Biochemist: The target is an ABC transporter ATPase from Bacteroidota, possibly just one domain of it.

Target sequence: MDYKPLFADLNDASDVWVYVSTEPLSDDQSQALLRSLATFSEGWSSHGRAVHAGYQIIDSQILILGAWIDGGDISGCGIDKSLHLIDGFAATHGFSWLDALSVVYRNTSNQLKVVSRPAFRQLVRNQTVTAETIVLDPTLRVLSDIRAGMLEKPASESWHSMVFQIPQLTAI

Starting binder: GKKTKKQLEKEQKEILELIEKAKQEVASKIKTAEEIYRLLKKKGIKDKDVINSVDNLVEPLQIELFRLFVFEPNVNNYYRKQ

Modelled complex:
Amino acid sequence: MDYKPLFADLNDASDVWVYVSTEPLSDDQSQALLRSLATFSEGWSSHGRAVHAGYQIIDSQILILGAWIDGGDISGCGIDKSLHLIDGFAATHGFSWLDALSVVYRNTSNQLKVVSRPAFRQLVRNQTVTAETIVLDPTLRVLSDIRAGMLEKPASESWHSMVFQIPQLTAI
Amino acid sequence: GKKTKKQLEKEQKEILELIEKAKQEVASKIKTAEEIYRLLKKKGIKDKDVINSVDNLVEPLQIELFRLFVFEPNVNNYYRKQ
Repeated sequence: MDYKPLFADLNDASDVWVYVSTEPLSDDQSQALLRSLATFSEGWSSHGRAVHAGYQIIDSQILILGAWIDGGDISGCGIDKSLHLIDGFAATHGFSWLDALSVVYRNTSNQLKVVSRPAFRQLVRNQTVTAETIVLDPTLRVLSDIRAGMLEKPASESWHSMVFQIPQLTAI
Repeated sequence: GKKTKKQLEKEQKEILELIEKAKQEVASKIKTAEEIYRLLKKKGIKDKDVINSVDNLVEPLQIELFRLFVFEPNVNNYYRKQ
């Protein structure tokens, strides 16, 4: 996925939040989520200033929300409301967002897989996951990092390689 | 009083250096634990209690290291907004 054009109208310094559902969303779930985000973003303000927002669903499973405010910072209260809306949306529409300690990677068919840490550790040990496996980093917080391609990268270039001791690519 | 840009950059650098030190310490322990796992496998040791001991050692270390990797961007984000 090329993320360089993501939210083209937003400043590089925009705040971002990355959410991953544990399973792909249905078309109905995706449409309901997009409507809720559109309604929320139209009413979103911080300290009396309108927040400029973008949102996108990728592969029916990755939600990226970006936000920018001219001359200011998004207040903690506004951030809390947006996080509450997104968290509550899953409960209302019958799906779950990724647990913070779960791991997301792409299999050989390019499908997103969400697994527990113990399960991912076994995938590394049995060589299903390698240095070349594409992993996701949902901990990113700024749009410039996502545009630079840091959301999805080979495990060798991610914290996953150090945490799970994924063998580095051989120079031979 | 309000901190200067130079003071904030020094603060951030000091915090990140300690976070990096912590990452290396935890990563070293994980590396050794995985070496133990590989040795057990090489020796054909399949005893559940022995294998579980390695996994029980590794699991909290992996969580700790992941949290340190989250700590770094949170620090960077805080200073970006100062």

Structural biologist: Every structure and change in binding discussed here is predicted, not measured.

Biochemist: The first candidate changes binder Asp55 to Phe. The aspartate, on the second helix, forms salt bridges with target Arg121 and Arg125. Is binding gained or reduced?

Structural biologist: Reduced, by prediction. The binder sits differently, with Phe55 against target Asp99, Ala100 and Leu101. The lost charge probably helps hold the original pose. The starting design remains the incumbent.

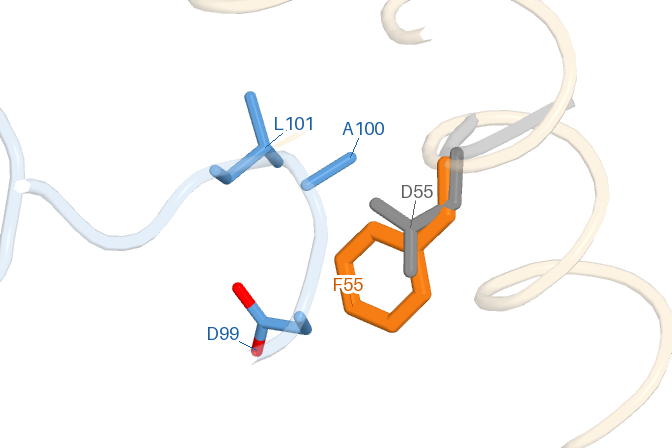
Asp55 to Phe near target Asp99, Ala100 and Leu101, with the old binder laid onto the new pose (old side chain gray, new orange, target residues blue). Dashes in these pictures mark polar contacts in a single prediction; the discussion ignores those that don't recur across predictions.

Biochemist: Which direction does affinity move with Ile30 to Gly, Asp55 to Glu and Glu59 to Asp? Ile30, on the first helix, touches target Gln165, while the two acids pair with target Arg117, Arg121 and Arg125.

Structural biologist: Sharply downward in the prediction, with no reliable pose. Glycine removes a contact and may weaken the helix, but the three effects can't be separated.

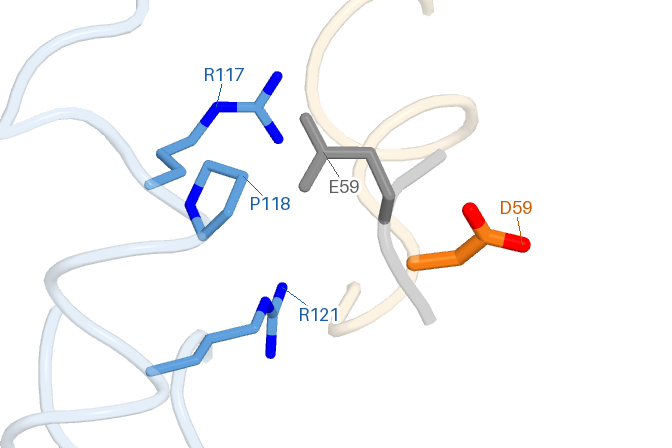
Glu59 to Asp beside target Arg117, Pro118 and Arg121.

Biochemist: Do Glu34 to Tyr, Asn77 to Asp and Lys81 to Phe make the binder less effective? Glu34 pairs with target Arg125, Asn77 grazes Asp15 and Arg141, and Lys81 pairs with Asp15.

Structural biologist: Yes, it is predicted to be far less effective, and its placement is uncertain. Giving up two salt bridges is a plausible cause.

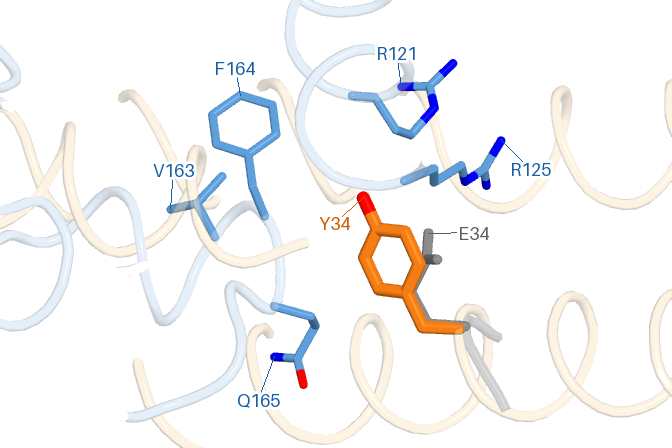
Glu34 to Tyr near target Arg125 and Gln165, laid onto the earlier pose.

Biochemist: Tell me whether Glu34 to Arg, Ile63 to Ala and Arg67 to Phe improve affinity. Glu34 meets target Arg125 and Gln165, Ile63 lies against Arg117, and Arg67 brushes Leu101.

Structural biologist: No, predicted affinity drops steeply. Phe67 packs against target Leu101, but Ala63 hardly reaches Arg117, and Arg34 keeps only the Gln165 contact. Reversing a charge beside the target's arginines likely contributes.

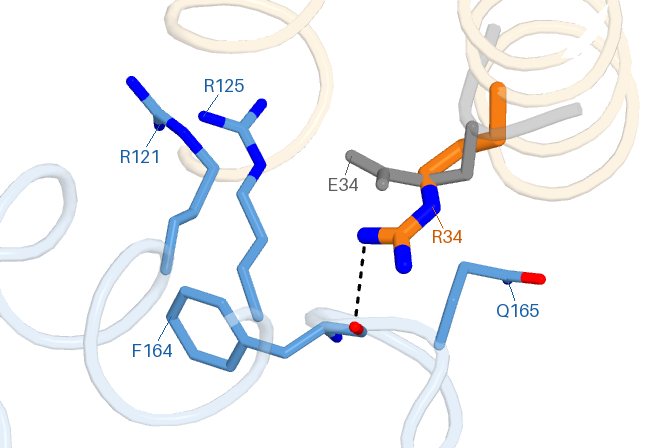
Glu34 to Arg near target Arg121, Arg125 and Gln165.

Biochemist: Is binding gained or reduced with Leu18 to Arg, Glu59 to Asp and Gln62 to Glu? Leu18 has no lasting target contact. Glu59 pairs with target Arg117 and Arg121 and touches Pro118. Gln62 hydrogen-bonds to Arg121 and the Val163 backbone, and rests on Val163 and Phe164.

Structural biologist: Gained, as modelled, so this becomes the incumbent. Asp59 keeps both salt bridges, and Glu62 adds its own to the same arginines while still touching Val163 and Phe164. Binder Tyr37 gains a hydrogen bond to target Arg125, and Arg18 stays out of contact. The extra acid is the likeliest benefit, though it isn't tested alone.

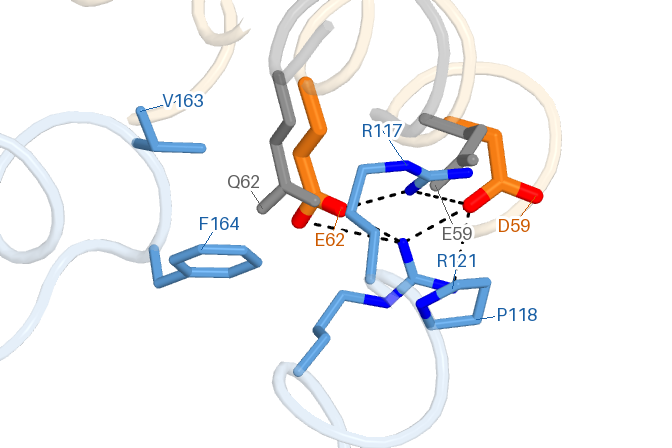
Gln62 to Glu and Glu59 to Asp among target Arg117, Arg121, Val163 and Phe164.

Biochemist: Which way does affinity go with Tyr37 to Lys, Asp59 to Glu and Glu62 to Tyr? Tyr37 contacts target Arg125, and both acids bridge Arg117 and Arg121.

Structural biologist: Far downward, the prediction says, and no trustworthy pose emerges. Glu59 works in the starting design, so I suspect the bulky, uncharged Tyr62 or a positive Lys37 facing target Arg125.

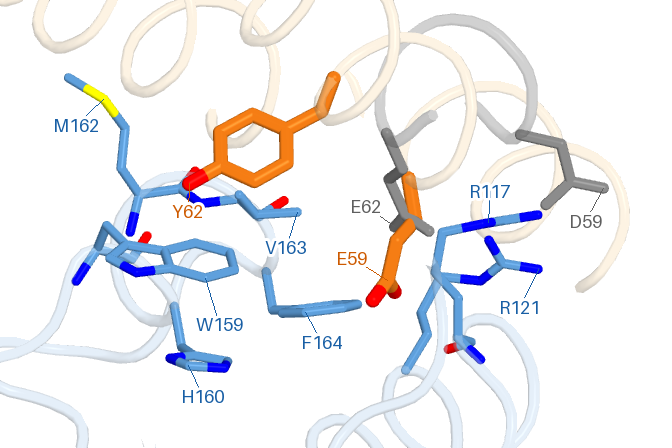
Glu62 to Tyr and Asp59 to Glu near target Arg117 and Arg121, laid onto the earlier pose.

Biochemist: Val70 only skims target Thr139. Does Val70 to Gln render the binder less effective?

Structural biologist: No, more effective by prediction, and this is the new incumbent. Gln70 packs against target Thr139 and hydrogen-bonds to the Ala100 backbone, while binder Phe66 picks up contact with Arg117. The longer, polar side chain apparently reaches loop atoms that valine cannot.

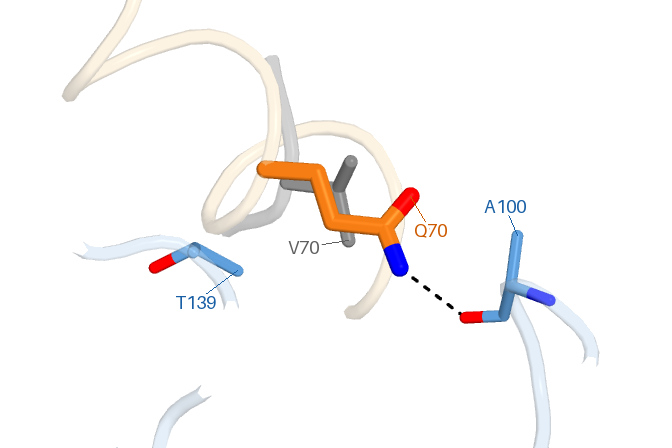
Val70 to Gln beside target Ala100 and Thr139.

Biochemist: Do Arg38 to Lys, Asn52 to Asp and Arg80 to Glu improve affinity? Only Arg80 has steady contacts: a salt bridge to target Asp15, a hydrogen bond to the Ala13 backbone and packing against Val142.

Structural biologist: No, computed affinity drops. None of the new residues holds on to the target. Charge reversal at position 80, near a target aspartate, is the probable cause.

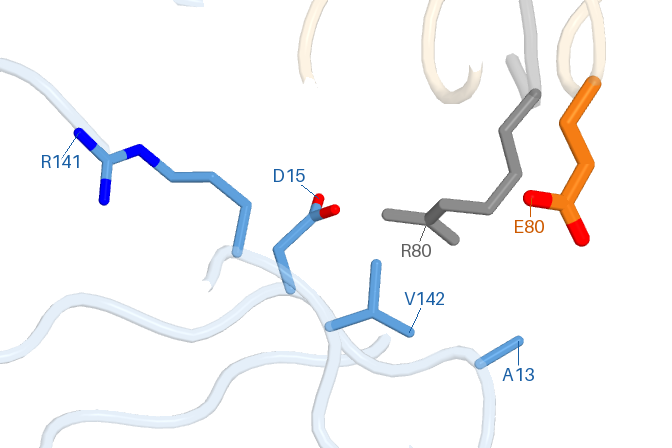
Arg80 to Glu near target Ala13, Asp15 and Val142.

Biochemist: Is binding gained or reduced with Ile30 to Thr and Glu62 to Gln? Ile30 touches target Gln165, and Glu62 bridges Arg117 and Arg121.

Structural biologist: Greatly reduced in the model, with no dependable pose. Neutralizing position 62 forfeits its salt bridges, but the starting design docks with glutamine there, so losing Ile30 may matter too.

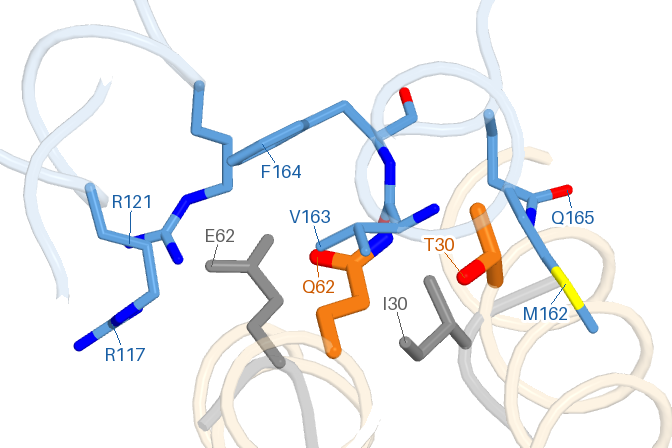
Glu62 to Gln and Ile30 to Thr near target Arg117, Arg121 and Gln165, laid onto the earlier pose.

Biochemist: Ile63 now lies against target Leu101 and Arg117. Where does affinity move with Ile63 to Val?

Structural biologist: Essentially nowhere, by prediction, so the incumbent stays. Val63 keeps both contacts, although binder Asp55 loses its bridge to target Arg121. A slightly smaller branched side chain seems sufficient.

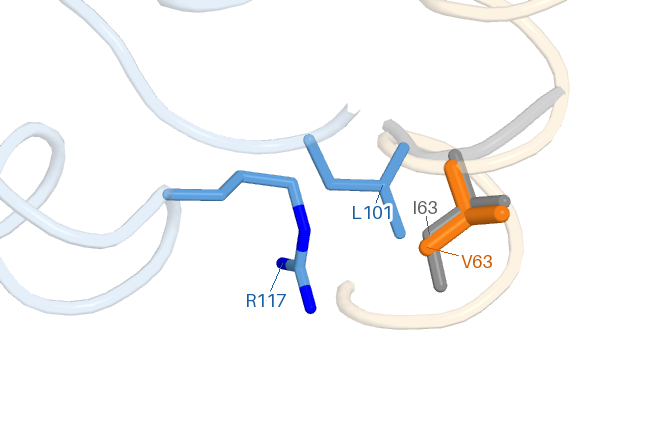
Ile63 to Val beside target Leu101 and Arg117.

Biochemist: Does Asp59 to Tyr, replacing the acid that bridges target Arg117 and Arg121, make the binder less effective?

Structural biologist: Yes, much less effective, as computed. Tyr59 lies against both arginines but cannot form salt bridges, and binder Asp55, Glu62 and Phe66 each lose a contact. This lone replacement suggests that packing is no substitute for charge here.

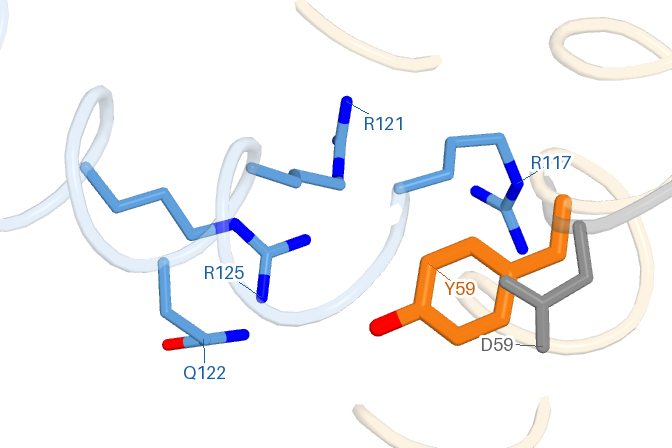
Asp59 to Tyr near target Arg117 and Arg121.

Biochemist: Can you tell me whether Asp55 to Glu and Pro73 to Gln improve affinity? Asp55 pairs with target Arg121 and Arg125, and Pro73 rests on Thr139.

Structural biologist: Yes, predicted affinity improves, and both enter the incumbent. Glu55 keeps both bridges and adds a hydrogen bond to target Gln122. Gln73 hydrogen-bonds to the side chain and backbone of Thr139 and touches Leu140. Nearby contacts shift, with binder Glu34 bridging target Arg125 while Tyr37 loses its hydrogen bond there. Longer reach could help at either position.

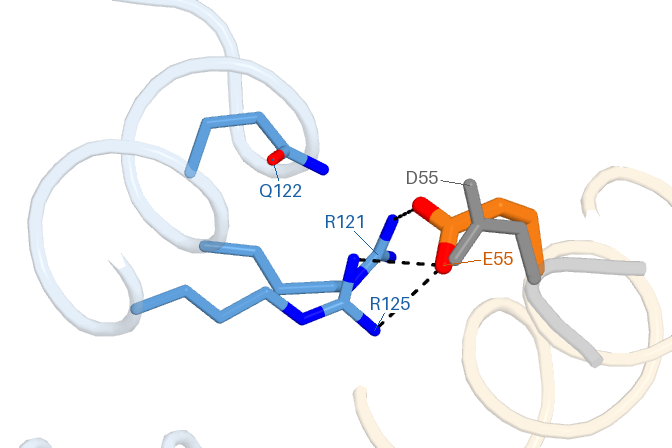
Asp55 to Glu beside target Arg121, Gln122 and Arg125.

Biochemist: Is binding gained or reduced with Phe66 to Asn, Gln73 to Ser and Asn77 to Ile? Phe66 packs against target Leu101, Thr139 and Trp159, Gln73 bonds to Thr139, and Asn77 grazes Arg141 and Val142.

Structural biologist: Reduced, according to the model. Asn66 retains only Trp159, and Ser73 falls out of contact. Ile77 meets target Arg141, but that apparently doesn't offset the lost aromatic packing and hydrogen bonds.

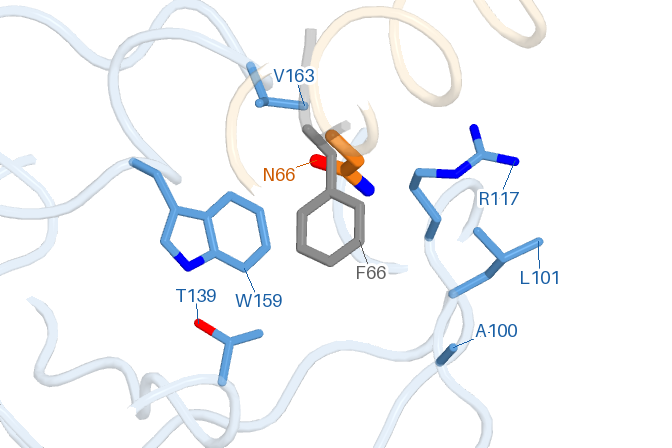
Phe66 to Asn near target Leu101, Thr139 and Trp159.

Biochemist: Gln70 now packs against and hydrogen-bonds to target Thr139. Which direction does affinity move with Gln70 to Asn?

Structural biologist: It is predicted to stay about level, and the incumbent keeps glutamine. Asn70 scarcely reaches Thr139, so the contacts don't explain the tolerance. Perhaps that bond matters little once Gln73 holds the same threonine.

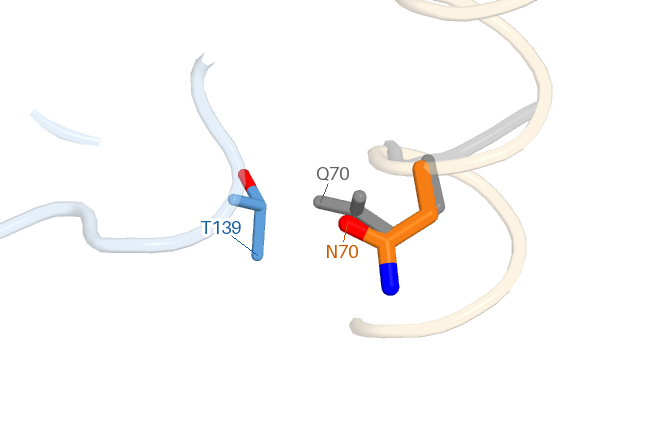
Gln70 to Asn beside target Thr139.

Biochemist: Do Glu55 to Arg, Gln70 to Leu and Arg80 to Leu make the binder less effective? Glu55 engages target Arg121, Gln122 and Arg125, Gln70 bonds to Thr139, and Arg80 now pairs with Asp145.

Structural biologist: Yes, less effective in the prediction. Arg55 puts positive charge next to target Arg121, while Leu70 and Leu80 merely pack against Thr139 and Val142. Repulsion and lost salt bridges probably share the blame.

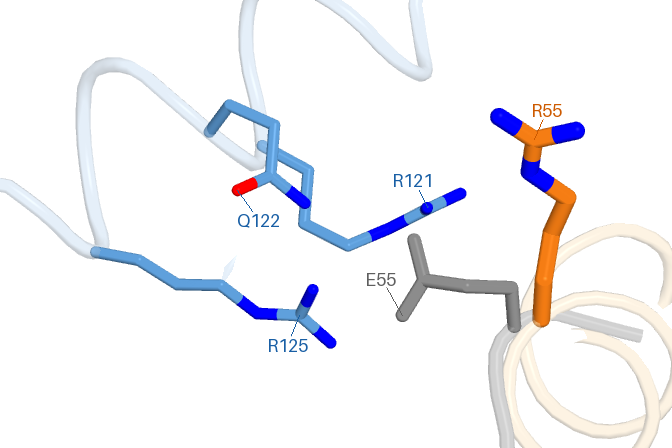
Glu55 to Arg near target Arg121, Gln122 and Arg125.

Biochemist: Which design comes out best overall?

Structural biologist: The incumbent carrying Arg18, Glu55, Asp59, Glu62, Gln70 and Gln73. It is predicted to bind far better than the starting design, with a confidently modelled interface.

Final binder: GKKTKKQLEKEQKEILERIEKAKQEVASKIKTAEEIYRLLKKKGIKDKDVINSVENLVDPLEIELFRLFQFEQNVNNYYRKQ

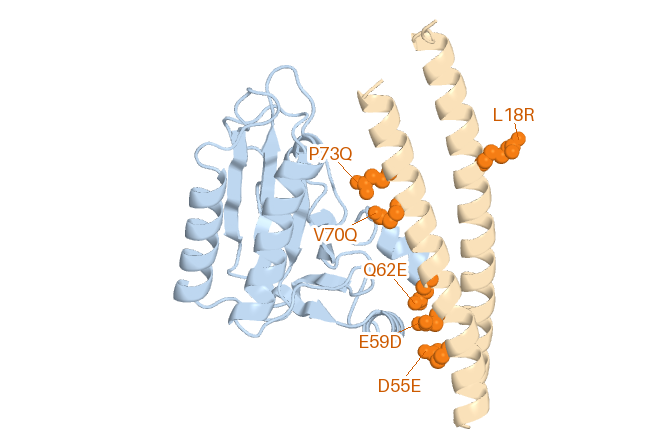
The final complex, with the target pale blue, the binder pale orange and side chains that differ from the start as orange spheres.

Biochemist: What does this target want from a binder?

Structural biologist: Above all, the predictions favor acids facing target Arg117, Arg121 and Arg125: binder Glu34, Glu55, Asp59 and Glu62. The evidence is cleanest at 55 and 59, where lone aromatic replacements lower predicted binding.

Alongside these, the models retain hydrophobic packing. Binder Leu65, Phe66 and Phe69 cover target Leu101, Trp159, Met162 and Val163, and position 63 accepts isoleucine or valine. On the first helix, Ile30 rests on target Gln165 and Tyr37 on Arg125.

Near the target's Thr139 loop, the predictions favor polar amides: glutamine at binder position 73, and glutamine or asparagine at 70. At the binder's tail they favor positive charge, with Arg80 and Lys81 meeting target Asp145 and Asp15.

They disfavor positive or aromatic residues in place of the interface acids, loss of the tail's positive charges, and much smaller side chains at 30, 63 or 66, although most of those warnings rest on replacements made in combination.